Design review of a minibinder against a Rhodococcus polyketide cyclase/dehydrase/lipid transport protein

Target sequence: MVATHKLSNSHITVSGRLSADRLAELAHYVAENAGSTAKIRFEGSQAGTISYSIRSWVGASMMTFDVHITNQGDCSSAKSKIDMFKTTQQTMFFIPVTPKQLLGYSMYKRFMEGLALAVRAEDPNADVQIIEQPQFV

Starting binder, 84 residues: QYSKRIFNIKLITKFGLLELNITLEKKGNIVKFSVIVIVFKPGEPPKVYILRDTIETNKDDDDDDEIYDIVKLIIDLVLDFLNQ

Modelled complex:
């Protein structure tokens, strides 16, 4: 019995000639520069996986996501994945009155779009895809 | 898995002095909350708002730090509400 949301499987994939180290650098650059009132915070990295949290201005963690980077010889790839997420839904007299909202998704989307731009600027031939999947396609 | 907690918080904000009375009921991965928001501005009578939302997560963490993180999130939702 866990939360679900149609956008919780959204991700970016990158495949191209940039090194794994360079992809990590671009991810950090994008994360540092995506913020407005909410911020993307580096939480750590291990075994080719970089972990971030999306935090509100009061410091509440709304979402965590990972960037999985794999070195494939002369090529490298990256894929993002939402790990922890929260949904909110307003109620009136204990009846839902809005659709569920995926907290922090706008910042996650800004990260995916920023990473796509940064990668394409350095590797115009990279295969970069942003997938915002509906639950039932 | 059930818990109920009450928080009373005072904040100085651009909207005035806020007093938040939060009732939070957690059952597993689901948190239901009710917040009474009292806004004090000089020269005005206090304004009172009531917000009720459900927060769900995809991970059920029984860590006490999760509860305080949820309280911070509730504050953020109140501020977003007032900024409308």
């Amino acid at each position: 019995m866990v939360a679900t949301h149609k956008l919780s499987n959204s991700h970016i994939t990158v495949s191209g000639r940039l090194s794994a180290d360079r992809l990590a650098e671009l991810a950090h650059y994008v994360a540092e520069n995506a913020g407005s009132t909410a911020k993307i915070r580096f939480e750590g990295s291990q075994a080719g996986t970089i972990s971030y949290s999306i935090r509100s201005w009061v410091g509440a963690s709304m979402m965590t996501f990972d960037v999985h980077i794999t070195n494939q010889g002369d090529c490298s790839s990256a894929k993002s994945k939402i790990d922890m997420f929260k949904t909110t839904q307003q109620t009136m007299f204990f009846i839902p009155v809005t659709p569920k909202q995926l907290l922090g998704y706008s910042m996650y989307k800004r990260f995916m779009e920023g990473l796509a731009l940064a990668v394409r600027a350095e590797d115009p031939n990279a295969d970069v895809q942003i997938i915002e999947q509906p639950q039932f396609v | 898995q059930y818990s109920k907690r009450i928080f009373n918080i005072k904040l100085i904000t651009k909207f005035g002095l806020l007093e938040l009375n939060i009732t939070l009921e957690k059952k597993g991965n689901i948190v239901k909350f009710s917040v009474i928001v009292i806004v004090f501005k000089p020269g005005e009578p206090p304004k009172v708002y009531i917000l009720r939302d459900t927060i769900e997560t995809n991970k059920d963490d029984d860590d006490d730090d999760e509860i305080y993180d949820i309280v911070k999130l509730i504050i953020d939702l109140v501020l977003d509400f007032l900024n409308q």

The site on this Rhodococcus protein centred on an exposed strand edge. In the starting model, the binder's fourth strand paired with target T87 and Q89, and the following loop lay against target D83 to F85. The binder's helix covered target S56, W57, A60, S61 and L103, while the target's N-terminus lay beside the paired strands. All structures and outcomes here were computed, with each effect reflecting a predicted interface score that no experiment has confirmed. Changes refer to binder residues, and each round was compared with the working design, the best up to that point.

Round 1. E56Q+D69N neutralized two acids. E56, on the pairing strand, had a backbone hydrogen bond to target T87 and a salt bridge to K100; helix residue D69 bonded to the target's S61 backbone and formed a salt bridge with K86. The score was essentially unchanged, and the starting design stayed. Both amides kept the hydrogen bonds, with Q56 resting against target A3 and N69 against S61. The lost salt bridges were probably worth little, as is common for exposed ion pairs.

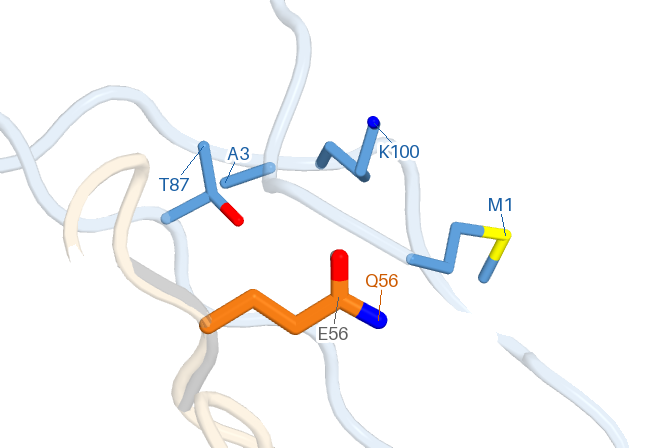
E56Q with target M1, A3, T87 and K100, showing the old side chain in gray, the new one in orange and target residues in blue. Each close-up shows one of several predicted models, with close polar atoms joined by dashes; some don't hold up in repeat predictions, and the text doesn't count them.

Round 2. R52E reversed a charge on the pairing strand, where the arginine had only grazed target Q90 and T91. The variant was superior by the score and became the working design. E52 paired backbone to backbone with target T91, made a further hydrogen bond to it, lay against T91 and M92, and bonded to the backbone of M92, F93 and F94. Longer strand pairing could explain the gain, as could a carboxylate suited to the loop's backbone amides.

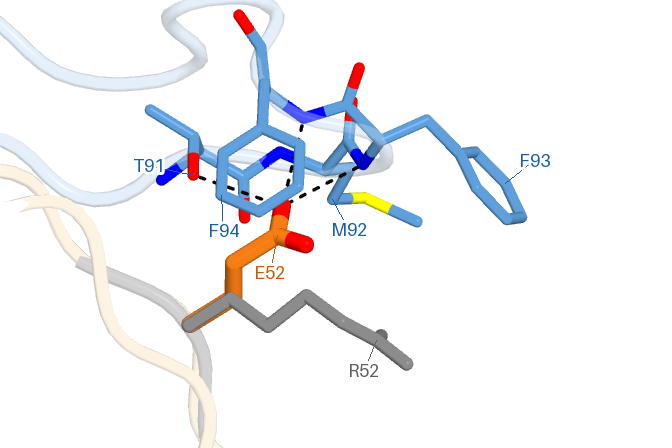
R52E with target T91, M92, F93 and F94.

Round 3. F33Y+N58D altered the third strand and the loop after the fourth. F33 had no stable target contact, whereas N58 bonded to the backbone of target D83 and F85 and nestled against M84 and F85. By the score the pair was far inferior, and it was dropped. No reliable complex was predicted. Aspartate cannot donate side-chain hydrogen bonds as asparagine does, and target D83 might repel it, but the tyrosine could also have disturbed the binder's fold.

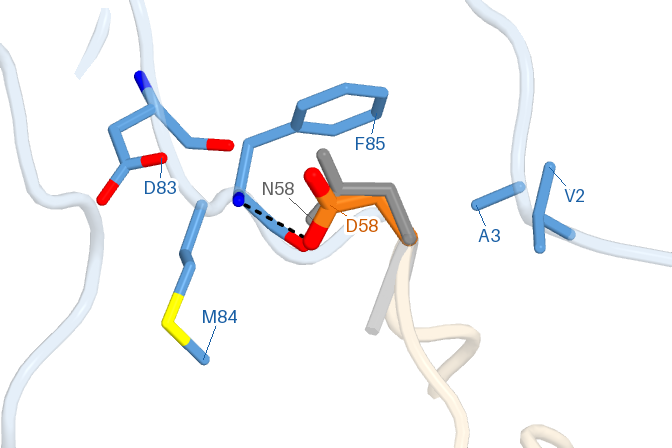
N58D with target V2, A3 and D83 to F85.

Round 4. E52F+E56D replaced both glutamates of the pairing strand. E52 had engaged target T91 to F94, and E56 had contacted A3, T87 and K100. This proved far inferior and was discarded. With no dependable placement of the binder, the cause remained uncertain: the bulky ring may have crowded the target loop, or aspartate, a poor strand former, may have loosened the pairing.

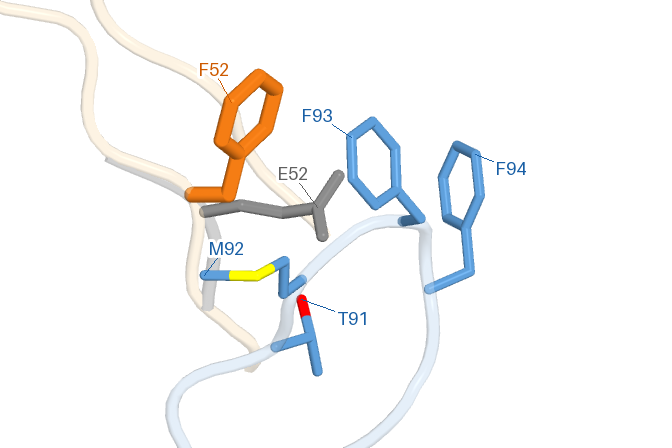
E52F with target T91 to F94.

Round 5. L79P put proline into the helix, at a leucine that had rested on target W57. The score ranked it far inferior to the working design. The model could not place it with confidence. Proline lacks the amide hydrogen a helix needs, so distortion of the helix was as plausible a cause as the loss of leucine against the indole.

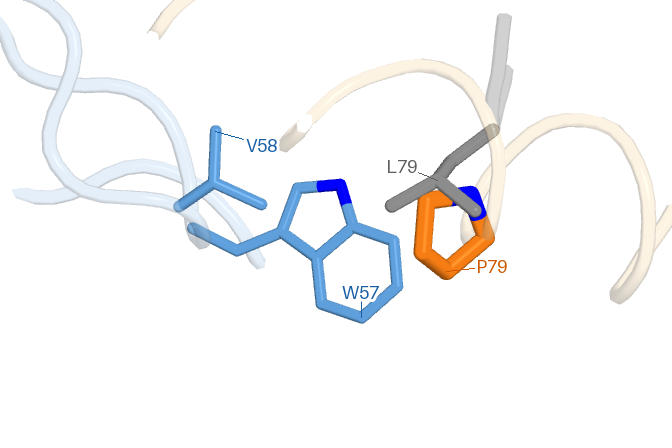
L79P laid onto the earlier design's pose, with target W57 and V58.

Round 6. T57S removed a methyl group at the end of the pairing strand, where T57 bonded to the backbones of target A3 and F85. The result was far inferior by the score, and threonine stayed. No trustworthy pose emerged, so contacts offered no explanation. Serine favors strands less than threonine does, which may have mattered in this particular sequence.

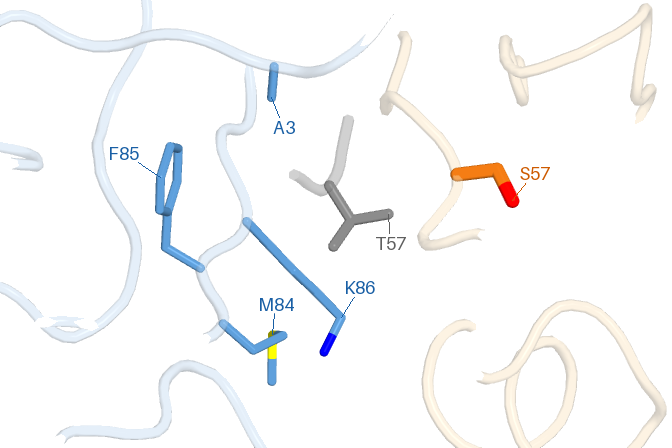
T57S laid onto the earlier design's pose, with target A3, M84, F85 and K86.

Round 7. E56D+L73R shortened the acid that had touched target A3, T87 and K100, and put a charge where helix residue L73 had packed against target A60 and L103. The combination scored as far inferior and was set aside. Its binding mode was unresolved. Arginine seemed a poor match for that nonpolar patch, but E56D had now appeared in two failed pairs, so neither change could be singled out.

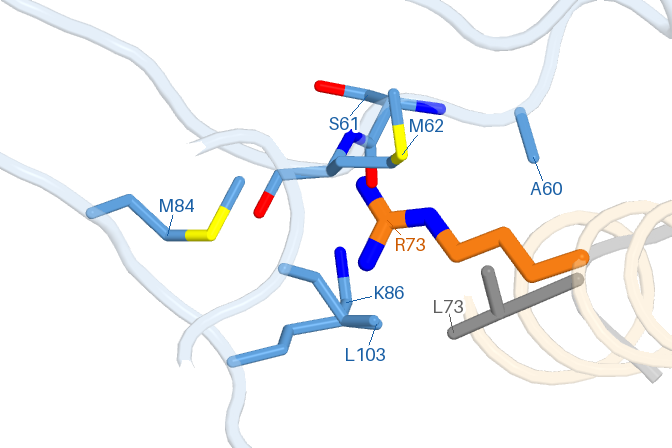
L73R laid onto the earlier design's pose, with target A60, S61, M62, M84, K86 and L103.

Round 8. K32R+D53N changed neighbouring strands. K32 had leaned on target F94, and D53 had bonded to the backbone of target Q89. The score judged the pair superior, and both changes entered the working design. N53 formed a hydrogen bond to target T88 and packed against Q89 and Q90, while R32 only brushed F94. A neutral amide able to donate and accept hydrogen bonds may have suited this polar stretch, although neither change was tested alone.

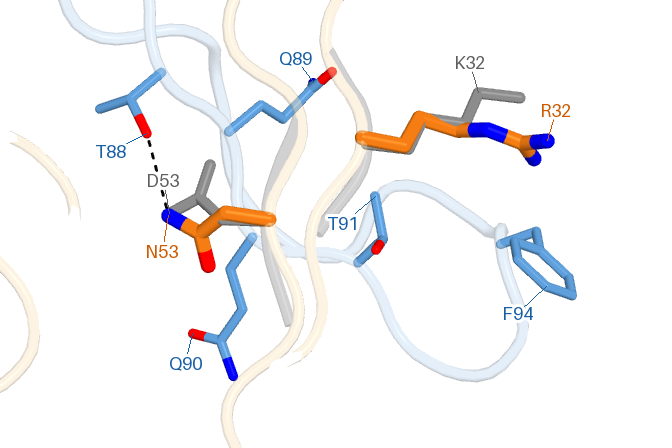
D53N and K32R with target T88 to T91 and F94.

Round 9. E52A cut back the side chain that had reached along target T91 to F94. The variant scored about level, and E52 was retained. Alanine kept only the backbone bond to T91, while binder T54 gained a hydrogen bond to target T88. The glutamate's many contacts thus appeared dispensable, suggesting that round 2 owed more to removing arginine and extending the backbone pairing.

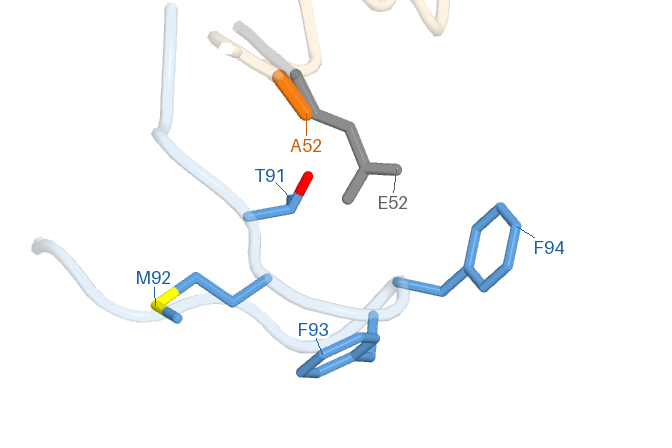
E52A with target T91 to F94.

Round 10. N58A+K59Q changed two adjacent loop residues. N58 had bonded to the backbone of target D83 and F85; K59 had lain against D83 and M84, forming a salt bridge with D83. The outcome was far inferior by the score, and neither was kept. A58 still paired with F85 and Q59 still touched M84, but their contacts with D83 vanished. Binder T57 also lost its bond to F85 and now touched K86. This polar network probably anchored the end of the strand, though the two changes could not be separated.

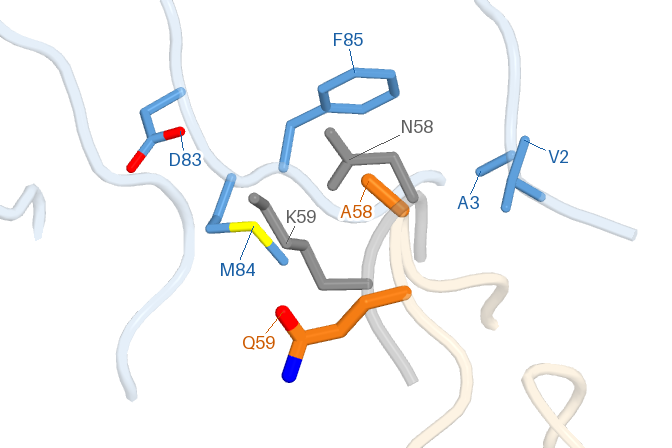
N58A and K59Q with target V2, A3 and D83 to F85.

Round 11. E56L placed a nonpolar side chain where glutamate had paired with target T87 and bridged to K100. The score hardly moved, so the working design stood. L56 kept the backbone bond and packed on target M1 and A3, while binder I30, L51 and L77 picked up contacts with target M1, Q90 and T88, respectively. As in round 1, the salt bridge looked optional, and the extra packing brought no net benefit.

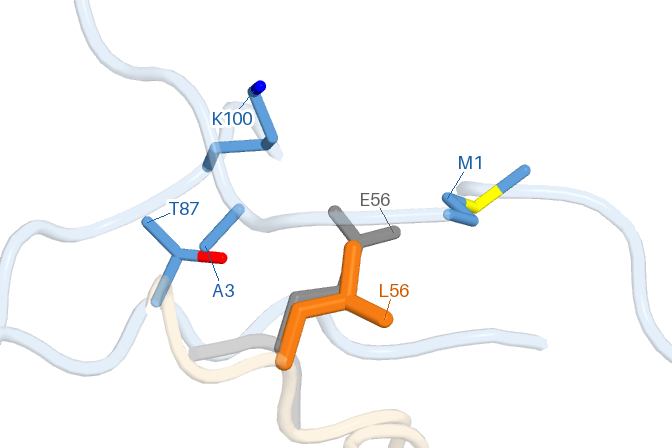
E56L with target M1, A3, T87 and K100.

Round 12. I55E+E56V changed consecutive strand residues, of which I55 had packed against target K86 and E56 had contacted T87 and K100. This variant was rejected as far inferior by the score. E55 lay against K86 without forming a salt bridge, and V56 kept the T87 pairing and touched A3. Binder I30 and T57 gained contacts, but T57 lost its bond to target F85 and L73 lost target L103. Since position 56 had tolerated leucine, a charge at 55 was the likelier, though unproven, cause.

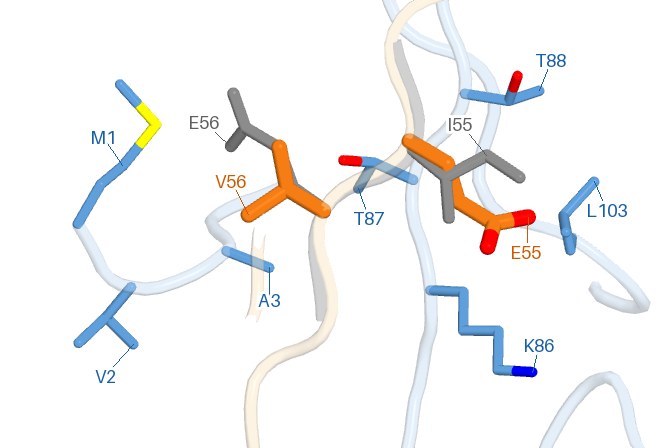
E56V and I55E with target M1 to A3, K86 to T88 and L103.

Round 13. L73K introduced a positive charge at the helix position that had packed against target A60, K86 and L103. It came out far inferior, and leucine remained. The prediction yielded no credible complex. Lysine would have brought a charge into a mostly nonpolar patch beside the target's own K86, a mismatch that could also account for round 7.

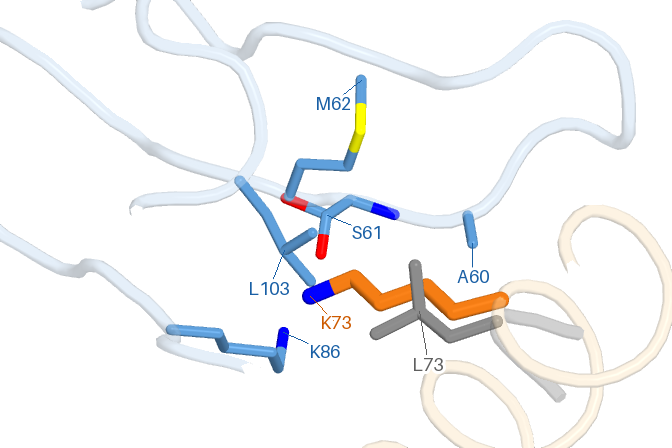
L73K laid onto the earlier design's pose, with target A60, S61, M62, K86 and L103.

Round 14. D63S altered a run of aspartates in the loop before the helix, at a position with no persistent target contact. By the score it was superior, and it joined the working design. S63 made no lasting contact either, so the interface did not explain the gain. Less repulsion within the acidic loop was one possibility.

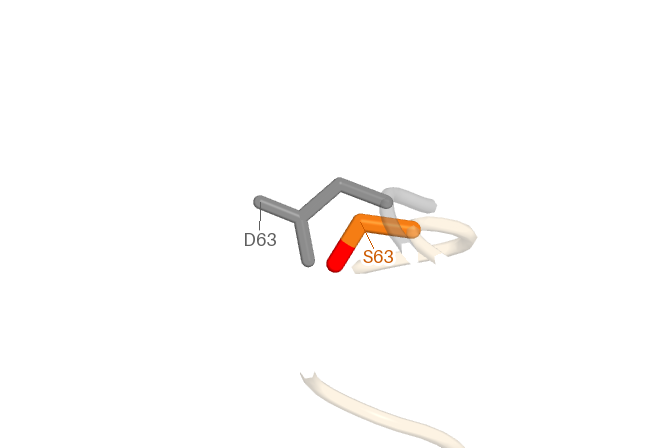
D63S, with no target residue close enough to be drawn.

Round 15. T57S was tried again, now alongside R32, N53 and S63, with T57 still bonded to the backbones of target A3 and F85. This time the score was about even, and T57 was kept. Serine preserved the A3 pairing, lost the F85 bond and touched K86. The contrast with round 6 suggested that the intervening changes had made the predicted complex more tolerant.

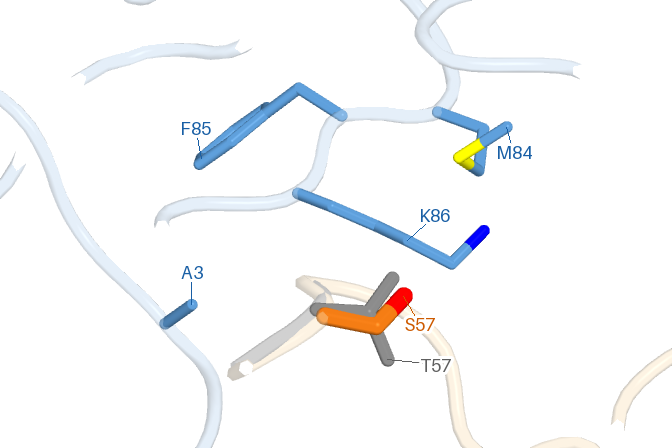
T57S with target A3, M84, F85 and K86.

Round 16. L77I swapped isomers at a helix position that had made only glancing contact with target T88. The two were comparable by the score, leaving the working design as it was. I77 was just as marginal a contact, so side-chain branching probably mattered little here.

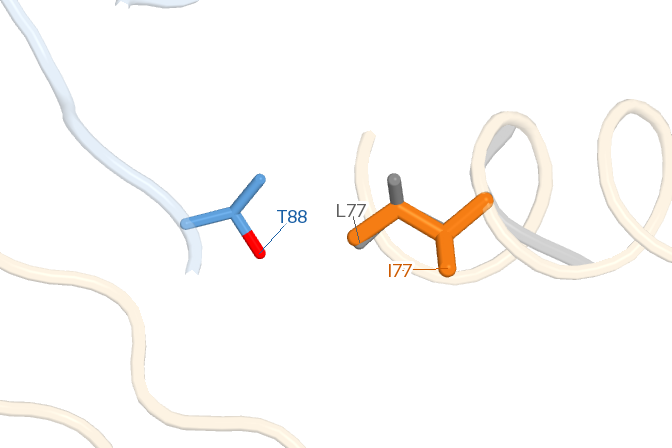
L77I with target T88.

Round 17. T57W put a large ring in place of the threonine bonded to target A3 and F85. The score found it inferior, and it was not adopted. W57 of the binder kept the A3 pairing and touched target K86 but lost the F85 bond. Binder N53 and E56 gained contacts, while K59 left target M84 and E66 lost a salt bridge to target K86. Serine had given up the F85 bond harmlessly in round 15, so bulk displacing the neighbours was the better explanation.

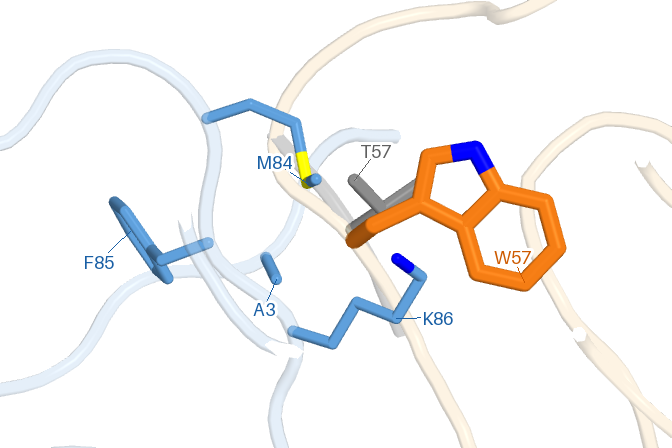
T57W with target A3, M84, F85 and K86.

Round 18. E52A was repeated with S63 present, again removing the glutamate that had contacted target T91 to F94. It was neither superior nor inferior, and E52 stayed. Alanine held on to T91 through its backbone; binder R32 lost target F94, and D76 gained a hydrogen bond to target W57. This supported the view that backbone pairing mattered most at this position.

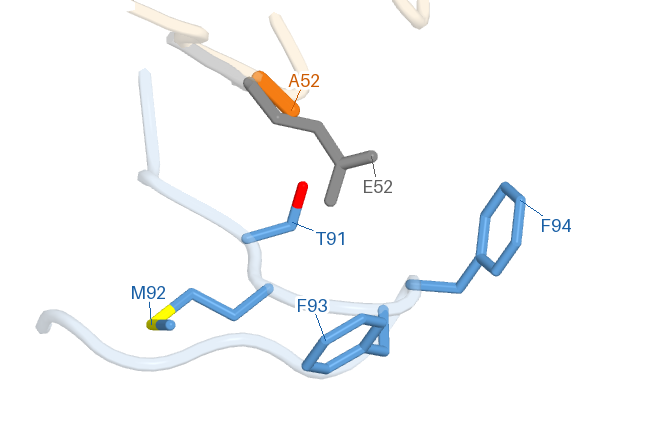
E52A with target T91 to F94.

Round 19. E56Q+L73I changed the glutamate contacting target T87 and K100 and the leucine packed against target A60, K86 and L103. The score showed no real difference, and neither was carried forward. Q56 exchanged the salt bridge for contact with A3, I73 kept all of leucine's partners, and binder N53 gained a bond to the target's Q90 backbone. Position 73 seemed to need nonpolar character more than an exact shape.

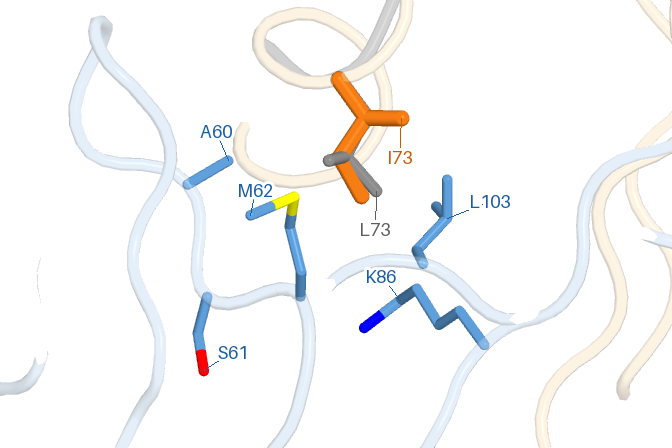
L73I with target A60, S61, M62, K86 and L103.

The best design overall came from round 14 and carried K32R+R52E+D53N+D63S. It was far superior to the start by the score, and its interface was predicted with confidence.

Final binder: QYSKRIFNIKLITKFGLLELNITLEKKGNIVRFSVIVIVFKPGEPPKVYILENTIETNKDDDSDDEIYDIVKLIIDLVLDFLNQ

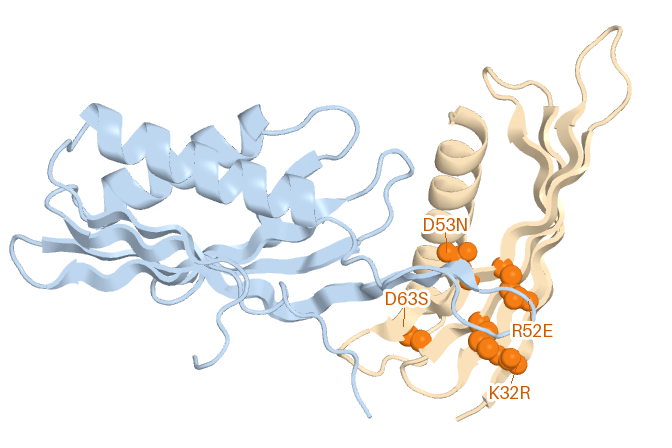
The whole final complex, with the target in pale blue, the binder in pale orange and side chains that differ from the start as orange spheres.

The predictions favored a binder whose strand paired continuously along the target's edge, using binder positions 52, 54, 56 and 58 against target T91, Q89, T87 and F85. Position 52 did better with glutamate than arginine, and alanine served equally well. Position 56 accepted glutamate, glutamine or leucine, while aspartate there and phenylalanine at 52 appeared only in failed pairs. Asparagine at 53, with arginine at 32, was favored, as was serine at 63 in the acidic loop.

At the strand's end, the models preferred a small residue at 57, with threonine the safest and tryptophan unfavorable. Paired changes argued for keeping nonpolar I55 against target K86, and N58 and K59 against target D83 to F85. On the helix, the predictions favored leucine or isoleucine at 73 over target A60 and L103, and an intact helix carrying L79 against target W57. The clearest things to avoid were a positive charge at 73 and proline at 79.